Researcher: The target is a metal-binding protein from Pseudomonadota, possibly just one domain of it: MFMTALAAGILAGPAMAWSGQAPVRTRVFRAPDCGCCGAWVAHLQDHGFAVEVVTTDDMQGVKDRHAVPAPLRSCHTALIDGYVIEGHVPATDISALLAQRPPAAGLAVPGMPAGSPGMEVGGRRDPYDVILWTGSETRVFANHRG

The starting design is a 63-residue minibinder: RSFKELFEEAKKELSDKFSDEEFEEFEELYKEMEEKGFSDSELFMFFSHISKDFKDFFKKNAR

Predicted complex (target, then binder):
């Protein structure tokens, strides 16, 4: 009578607890014909991010759904651990964002500045800012002088 | 109108803003971007960001 209750006691252990070393989950939305998006994805992967790519014909809808301000918009949009990452944001700045966890919607690099990650064209390095935004308010999170 | 078409027009319209050497550099840049699979939309975005002169020109002429 007592043997039937204990036969399954060692099964179904919980999944291994994540210790904070789990890969940072990254979902990148891009147009099918985005030439620079692949290079940016590779940049993230080189810095330890686990990237899922979602190809879409409706990048406008993605940016609208995630409330990306029009002046900050670029060619691709990523979702990283509760933040929206717009454009060619350096992986090191994303890591700094995730370490600080400020109350914000995300980071953006407007446009496609030469020399930003995935935009290494012609040896040209233009200065650009990484912008942190919350709703319609913005501030400079990092500056890259070129 | 394609990026290539508008770029050739910009060489004429912006000749007082950029030297022939600068246009040669710009042409090398965009050809490299084409080889990497950049679309016309990406080329317009890139050049509009690196120069206000291109941005203003494309704004007037990309319709």
């Amino acid at each position: 009578m007592f043997m039937t209750a204990l036969a399954a006691g060692i099964l179904a252990g919980p999944a291994m607890a994540w210790s904070g070393q789990a890969p940072v989950r990254t979902r990148v939305f891009r147009a099918p014909d985005c030439g620079c998006c692949g290079a940016w994805v590779a940049h993230l992967q080189d810095h330890g991010f686990a990237v899922e790519v979602v190809t879409t014909d409706d990048m406008q809808g993605v940016k609208d759904r995630h409330a990306v301000p029009a002046p900050l918009r670029s060619c691709h949009t990523a979702l990283i651990d509760g933040y929206v990452i717009e454009g060619h944001v350096p992986a090191t700045d994303i890591s700094a964002l995730l370490a600080q966890r400020p109350p914000a919607a995300g980071l953006a690099v407007p446009g496609m500045p030469a020399g930003s990650p995935g935009m290494e064209v012609g040896g040209r390095r233009d200065p650009y800012d990484v912008i942190l935004w919350t709703g319609s308010e913005t501030r400079v999170f990092a500056n890259h002088r070129g | 109108r394609s990026f290539k078409e508008l770029f050739e027009e910009a060489k004429k319209e912006l000749s007082d803003k950029f030297s022939d050497e600068e246009f040669e550099e710009f042409e090398e840049l965009y050809k490299e971007m084409e080889e990497k699979g950049f679309s016309d939309s990406e080329l317009f975005m890139f050049f509009s960001h690196i120069s206000k002169d291109f941005k203003d020109f494309f704004k007037k002429n990309a319709r």

How does it sit?

Modeller: It has no reliably predicted placement, so its contacts are unknown. All structures and binding changes here are computed, reflecting how a model judges each variant's interface, and none is measured.

Researcher: The first candidate is K36Y, in the binder's second helix, where the lysine has no known partner. What happens?

Modeller: Predicted binding is weaker than for the start. The placement stays uncertain, so contacts can't explain why trading a charge for an aromatic ring hurts.

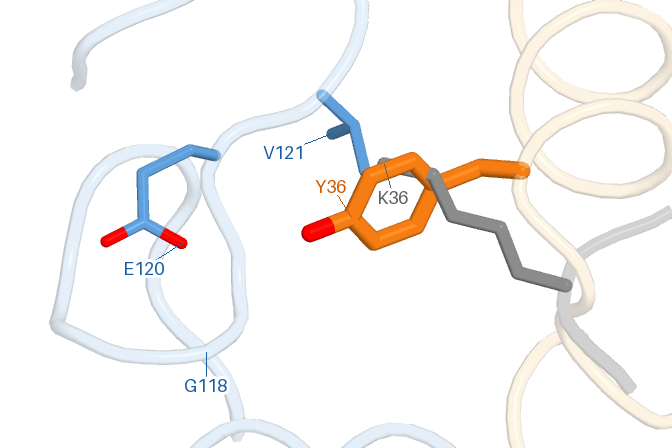
K36Y near target G118, E120 and V121, with the old side chain gray, the new one orange and target residues blue. Only one of the repeated predictions is pictured each time, with dashes for its possible hydrogen bonds; the discussion ignores those that don't recur across predictions.

Researcher: What about E32R, reversing a charge on that helix, again with no contacts to go on?

Modeller: It is computed to be unfavorable. The binder still doesn't settle, and the cause is unclear.

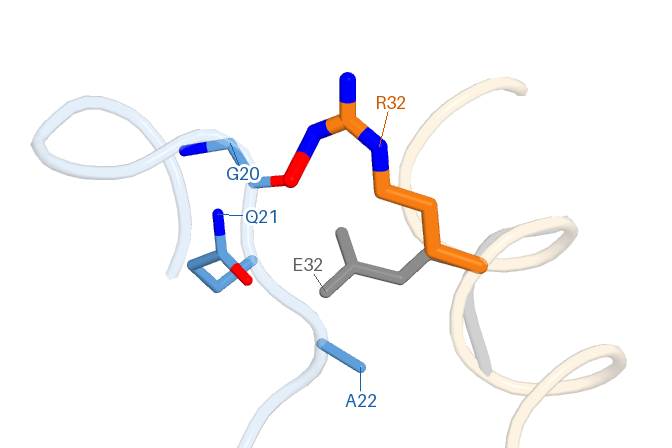
E32R near target G20, Q21 and A22, with the old binder laid onto the new pose.

Researcher: And E32A, trimming the same glutamate to a methyl group?

Modeller: Predicted binding is about unchanged, and the pose remains unresolved. This suggests arginine's penalty comes from its bulk or positive charge more than from losing the acid.

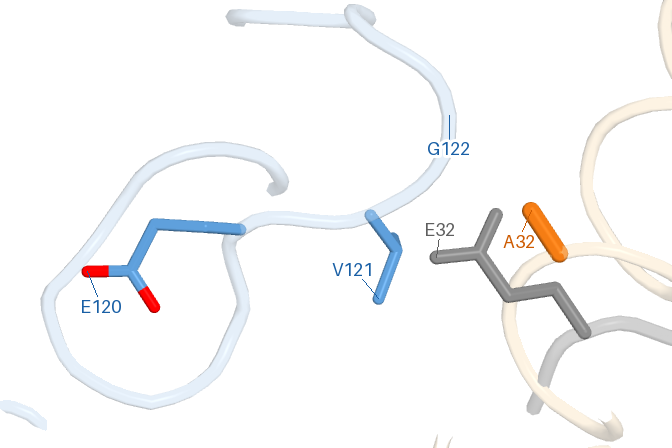
E32A near target E120, V121 and G122.

Researcher: E42R reverses a charge in the binder's third helix, where the glutamate's partners are unknown. How does it fare?

Modeller: This candidate is predicted to bind more weakly, with no dependable pose to show why.

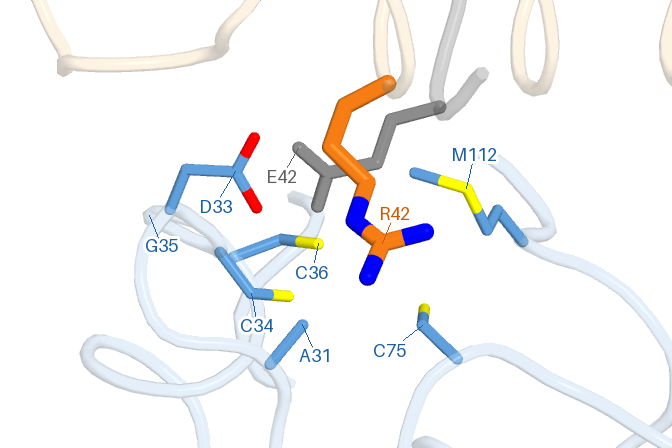
E42R near target D33, C34, G35, C36 and M112.

Researcher: F38L changes the loop between those helices. With no established contacts for the ring, what does leucine do?

Modeller: It makes little difference to predicted binding, and the placement is still uncertain. Both residues are hydrophobic, which may make the swap tolerable.

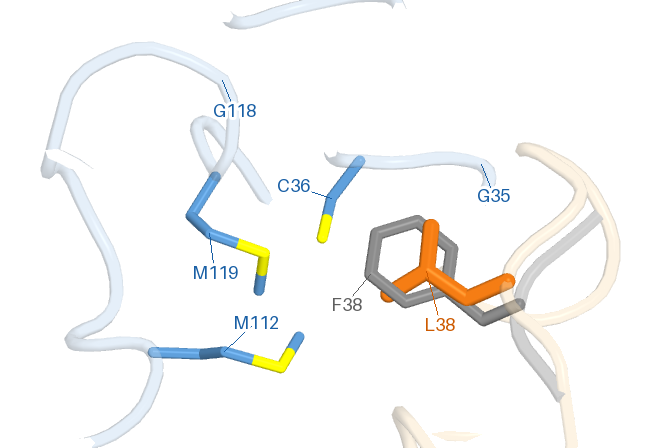
F38L near target G35, C36, M112 and M119.

Researcher: Back at that third-helix glutamate, what does E42K give?

Modeller: Weaker predicted binding, again without a settled pose. Both long, positive replacements do worse, so I infer that the position prefers glutamate's negative charge or shorter reach.

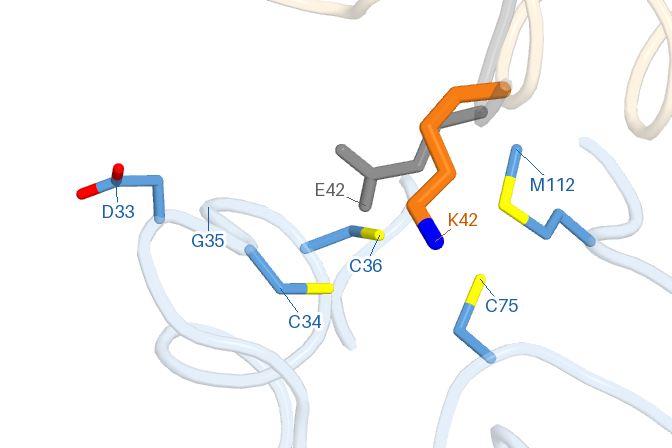
E42K near target D33, C34, G35, C36 and M112.

Researcher: M33K puts a charge in the second helix, replacing a methionine with no assignable target contact. And the prediction?

Modeller: The mutation is computed to be unfavorable. Losing a hydrophobic side chain might disturb the binder's own packing, but the pose is too uncertain to tell.

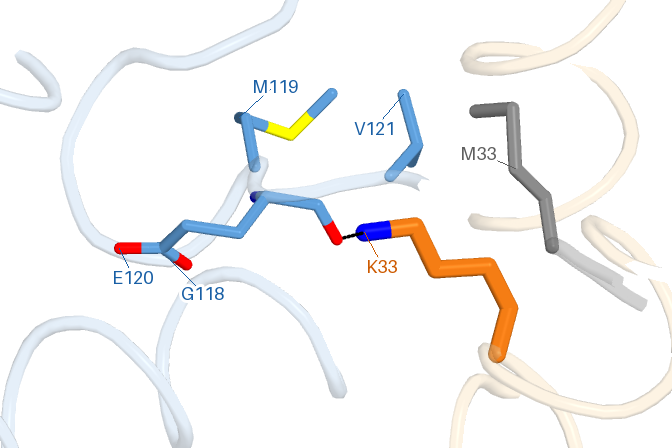
M33K near target M119, E120 and V121.

Researcher: L29F enlarges a hydrophobic residue one turn earlier, its partners likewise unknown. What follows?

Modeller: Predicted binding is weaker and the placement unresolved. The ring may fit less well than leucine. The start remains the running best.

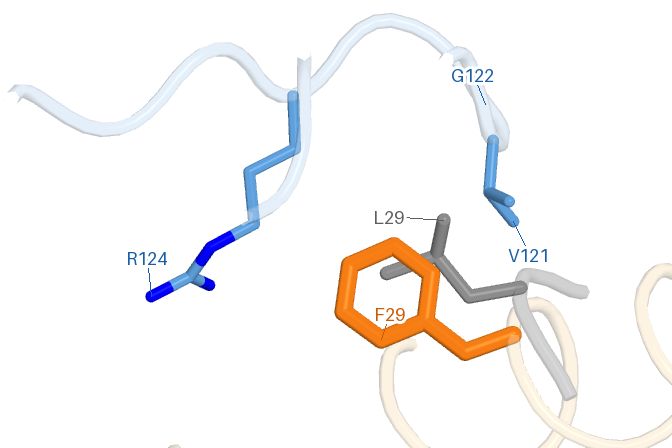
L29F near target V121, G122 and R124.

Researcher: I50V removes one carbon from a third-helix isoleucine that has no defined contact. What does that do?

Modeller: Predicted binding is stronger, and I50V becomes the running best. The binder now has a credible pose, with its V50 resting against target R124. Perhaps the shorter side chain lets the helix seat more comfortably while keeping a nonpolar contact.

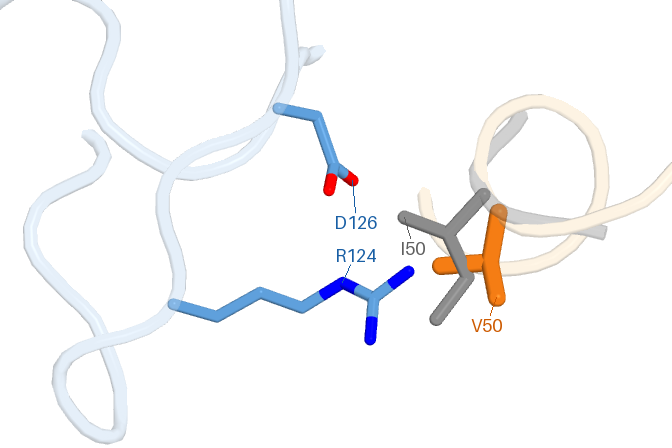
I50V near target R124 and D126.

Researcher: On that background, take F46L. The binder's F46, in the third helix, lies against target A114, M119 and V121.

Modeller: That candidate is predicted to bind much more weakly, and the defined pose is lost. Leucine is hydrophobic too, but probably cannot cover this nonpolar patch as the broad ring does.

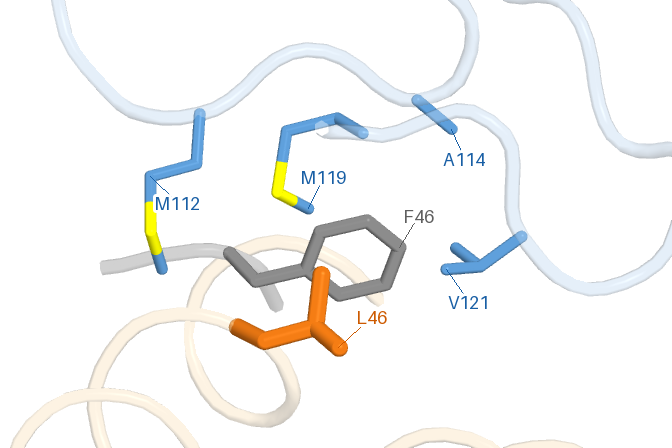
F46L near target M112, A114, M119 and V121.

Researcher: What about L29H, where the binder's leucine touches target V121?

Modeller: Predicted binding is far weaker, and the placement becomes uncertain. Histidine's polar ring likely makes a poor partner for valine. Phenylalanine also did worse on the starting design, so leucine's shape may matter along with its hydrophobicity.

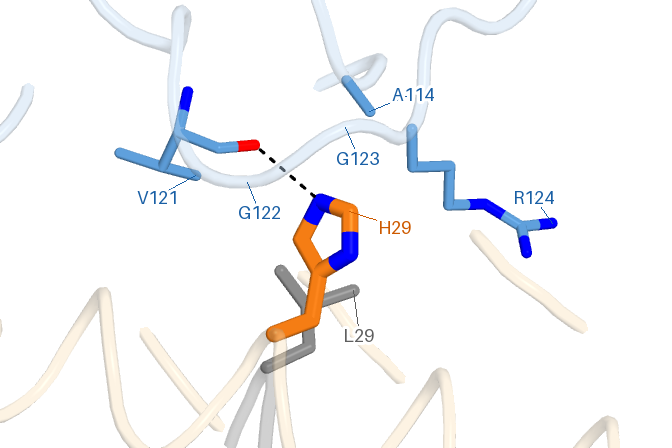
L29H near target A114, V121, G122 and R124.

Researcher: F46I puts isoleucine in place of the ring that meets target A114, M119 and V121. How does it compare?

Modeller: It is computed to be strongly unfavorable, leaving no reliable pose. With both smaller aliphatic residues falling short, the patch seems to need phenylalanine's size or flat face.

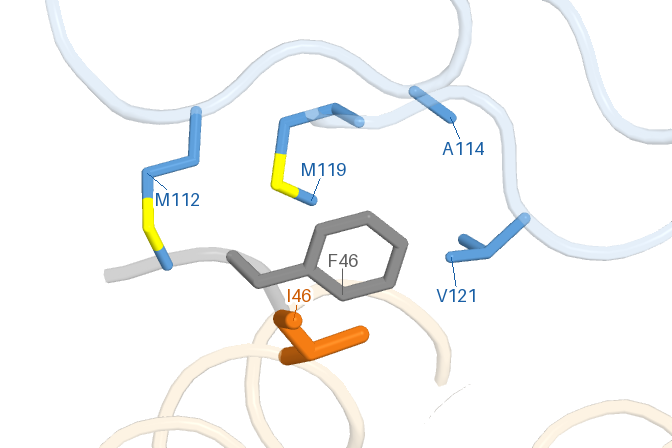
F46I near target M112, A114, M119 and V121.

Researcher: E34K reverses a charge in the binder's second helix, at a glutamate with no consistent target contact. Any effect?

Modeller: It is predicted to bind more tightly, making I50V+E34K the running best. The lysine has no lasting target partner either, so contacts don't explain the gain. It might ease repulsion among the many acidic residues on that helix.

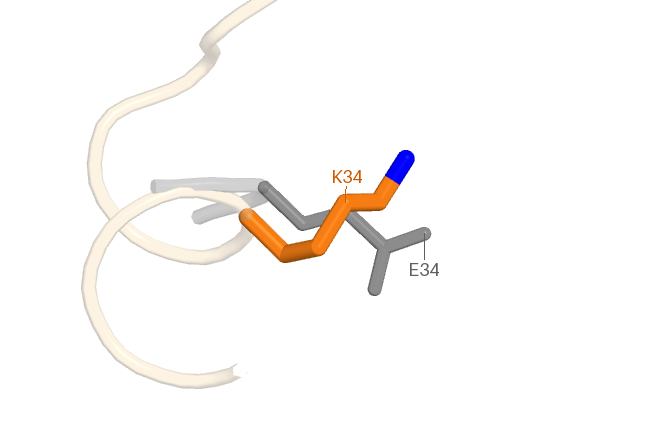
E34K, with no target residue close enough to draw.

Researcher: F44Y adds a hydroxyl to a third-helix ring that makes no regular contact with the target. What changes?

Modeller: Predicted binding is essentially the same, so F44 stays. Tyrosine also remains clear of the target, probably leaving its hydroxyl nothing to do at the interface.

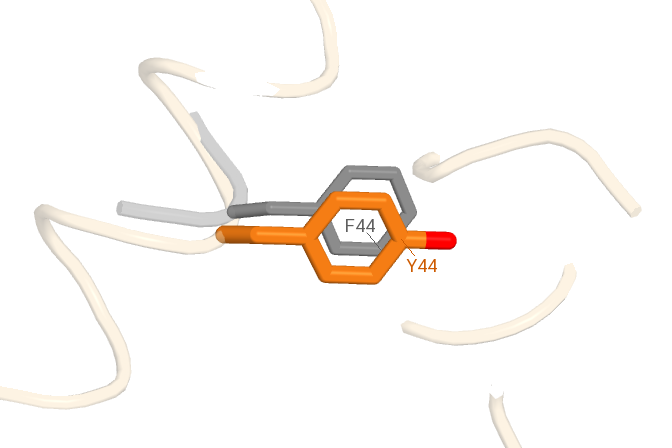
F44Y, with no target residue close enough to draw.

Researcher: And E25F? That second-helix glutamate forms a salt bridge with target R124.

Modeller: Predicted binding is much weaker, and the binder loses its clear placement. Phenylalanine cannot pair charges with arginine, which suggests the bridge helps anchor the binder, though the added bulk could also hurt.

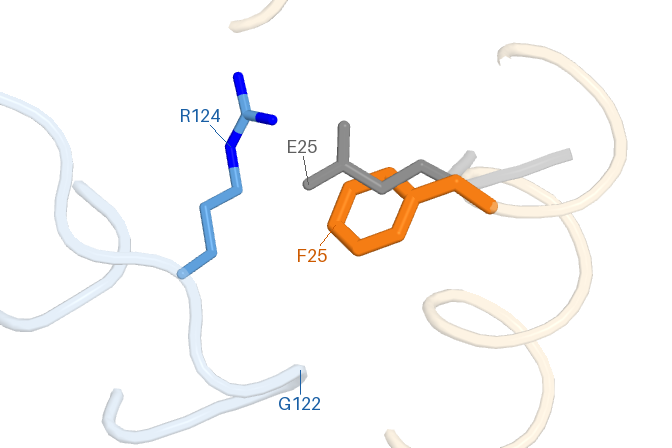
E25F near target G122 and R124.

Researcher: H49T replaces a third-helix histidine that leans on target P113. What comes of it?

Modeller: This candidate is predicted to bind much more tightly and becomes the running best. Binder T49 keeps the P113 contact, presses against target M112 and hydrogen-bonds to that methionine's backbone. Elsewhere, binder E42 gains a hydrogen bond to the backbone of target C36, and binder F46 now reaches target M112. The compact threonine probably lets the helix nestle closer to these loops.

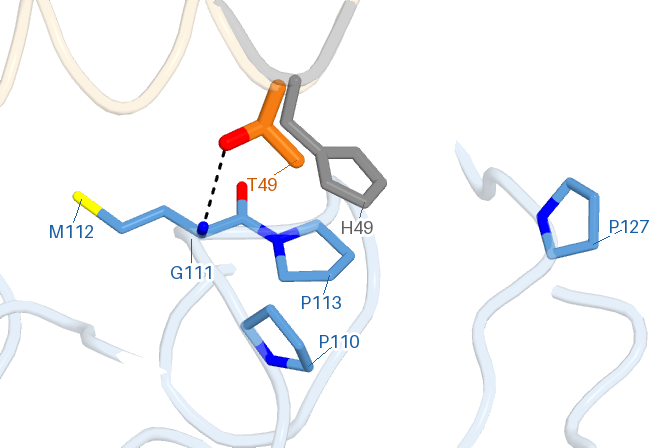
H49T near target P110, G111, M112 and P113.

Researcher: Which design is best overall?

Modeller: I50V+E34K+H49T, with a confidently modelled interface and far stronger predicted binding than the start: RSFKELFEEAKKELSDKFSDEEFEEFEELYKEMKEKGFSDSELFMFFSTVSKDFKDFFKKNAR

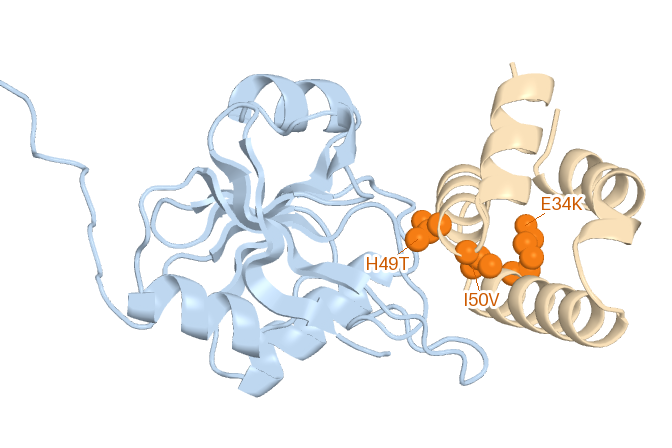
The final complex, with the target pale blue, the binder pale orange and the side chains that differ from the start as orange spheres.

Researcher: So what does this target want from a binder?

Modeller: The predictions favor hydrophobic cover for a site made mostly of loops. Binder F46 supplies a broad ring against target M112, A114, M119 and V121, while binder L29 fits against target V121 and R124. Binder F38 and M45 extend the packing toward target C36 and C75 respectively, though leucine was tolerated at 38 before the pose settled and 45 was never varied.

Polar groups appear to hold that patch in position: an acid at binder 25 for target R124, glutamate at binder 42 for the backbone of target G35 and C36, and a small hydroxyl-bearing residue at binder 49 for the backbone of target M112. Binder E32 hydrogen-bonds to the backbone of target G122, although alanine there was neutral in the starting design.

The predictions also favor binder V50 and, for unclear reasons, K34. They argue against smaller aliphatic residues at binder 46, rings at 25 or 29, tyrosine at 36, and positive charges at 32, 33 or 42.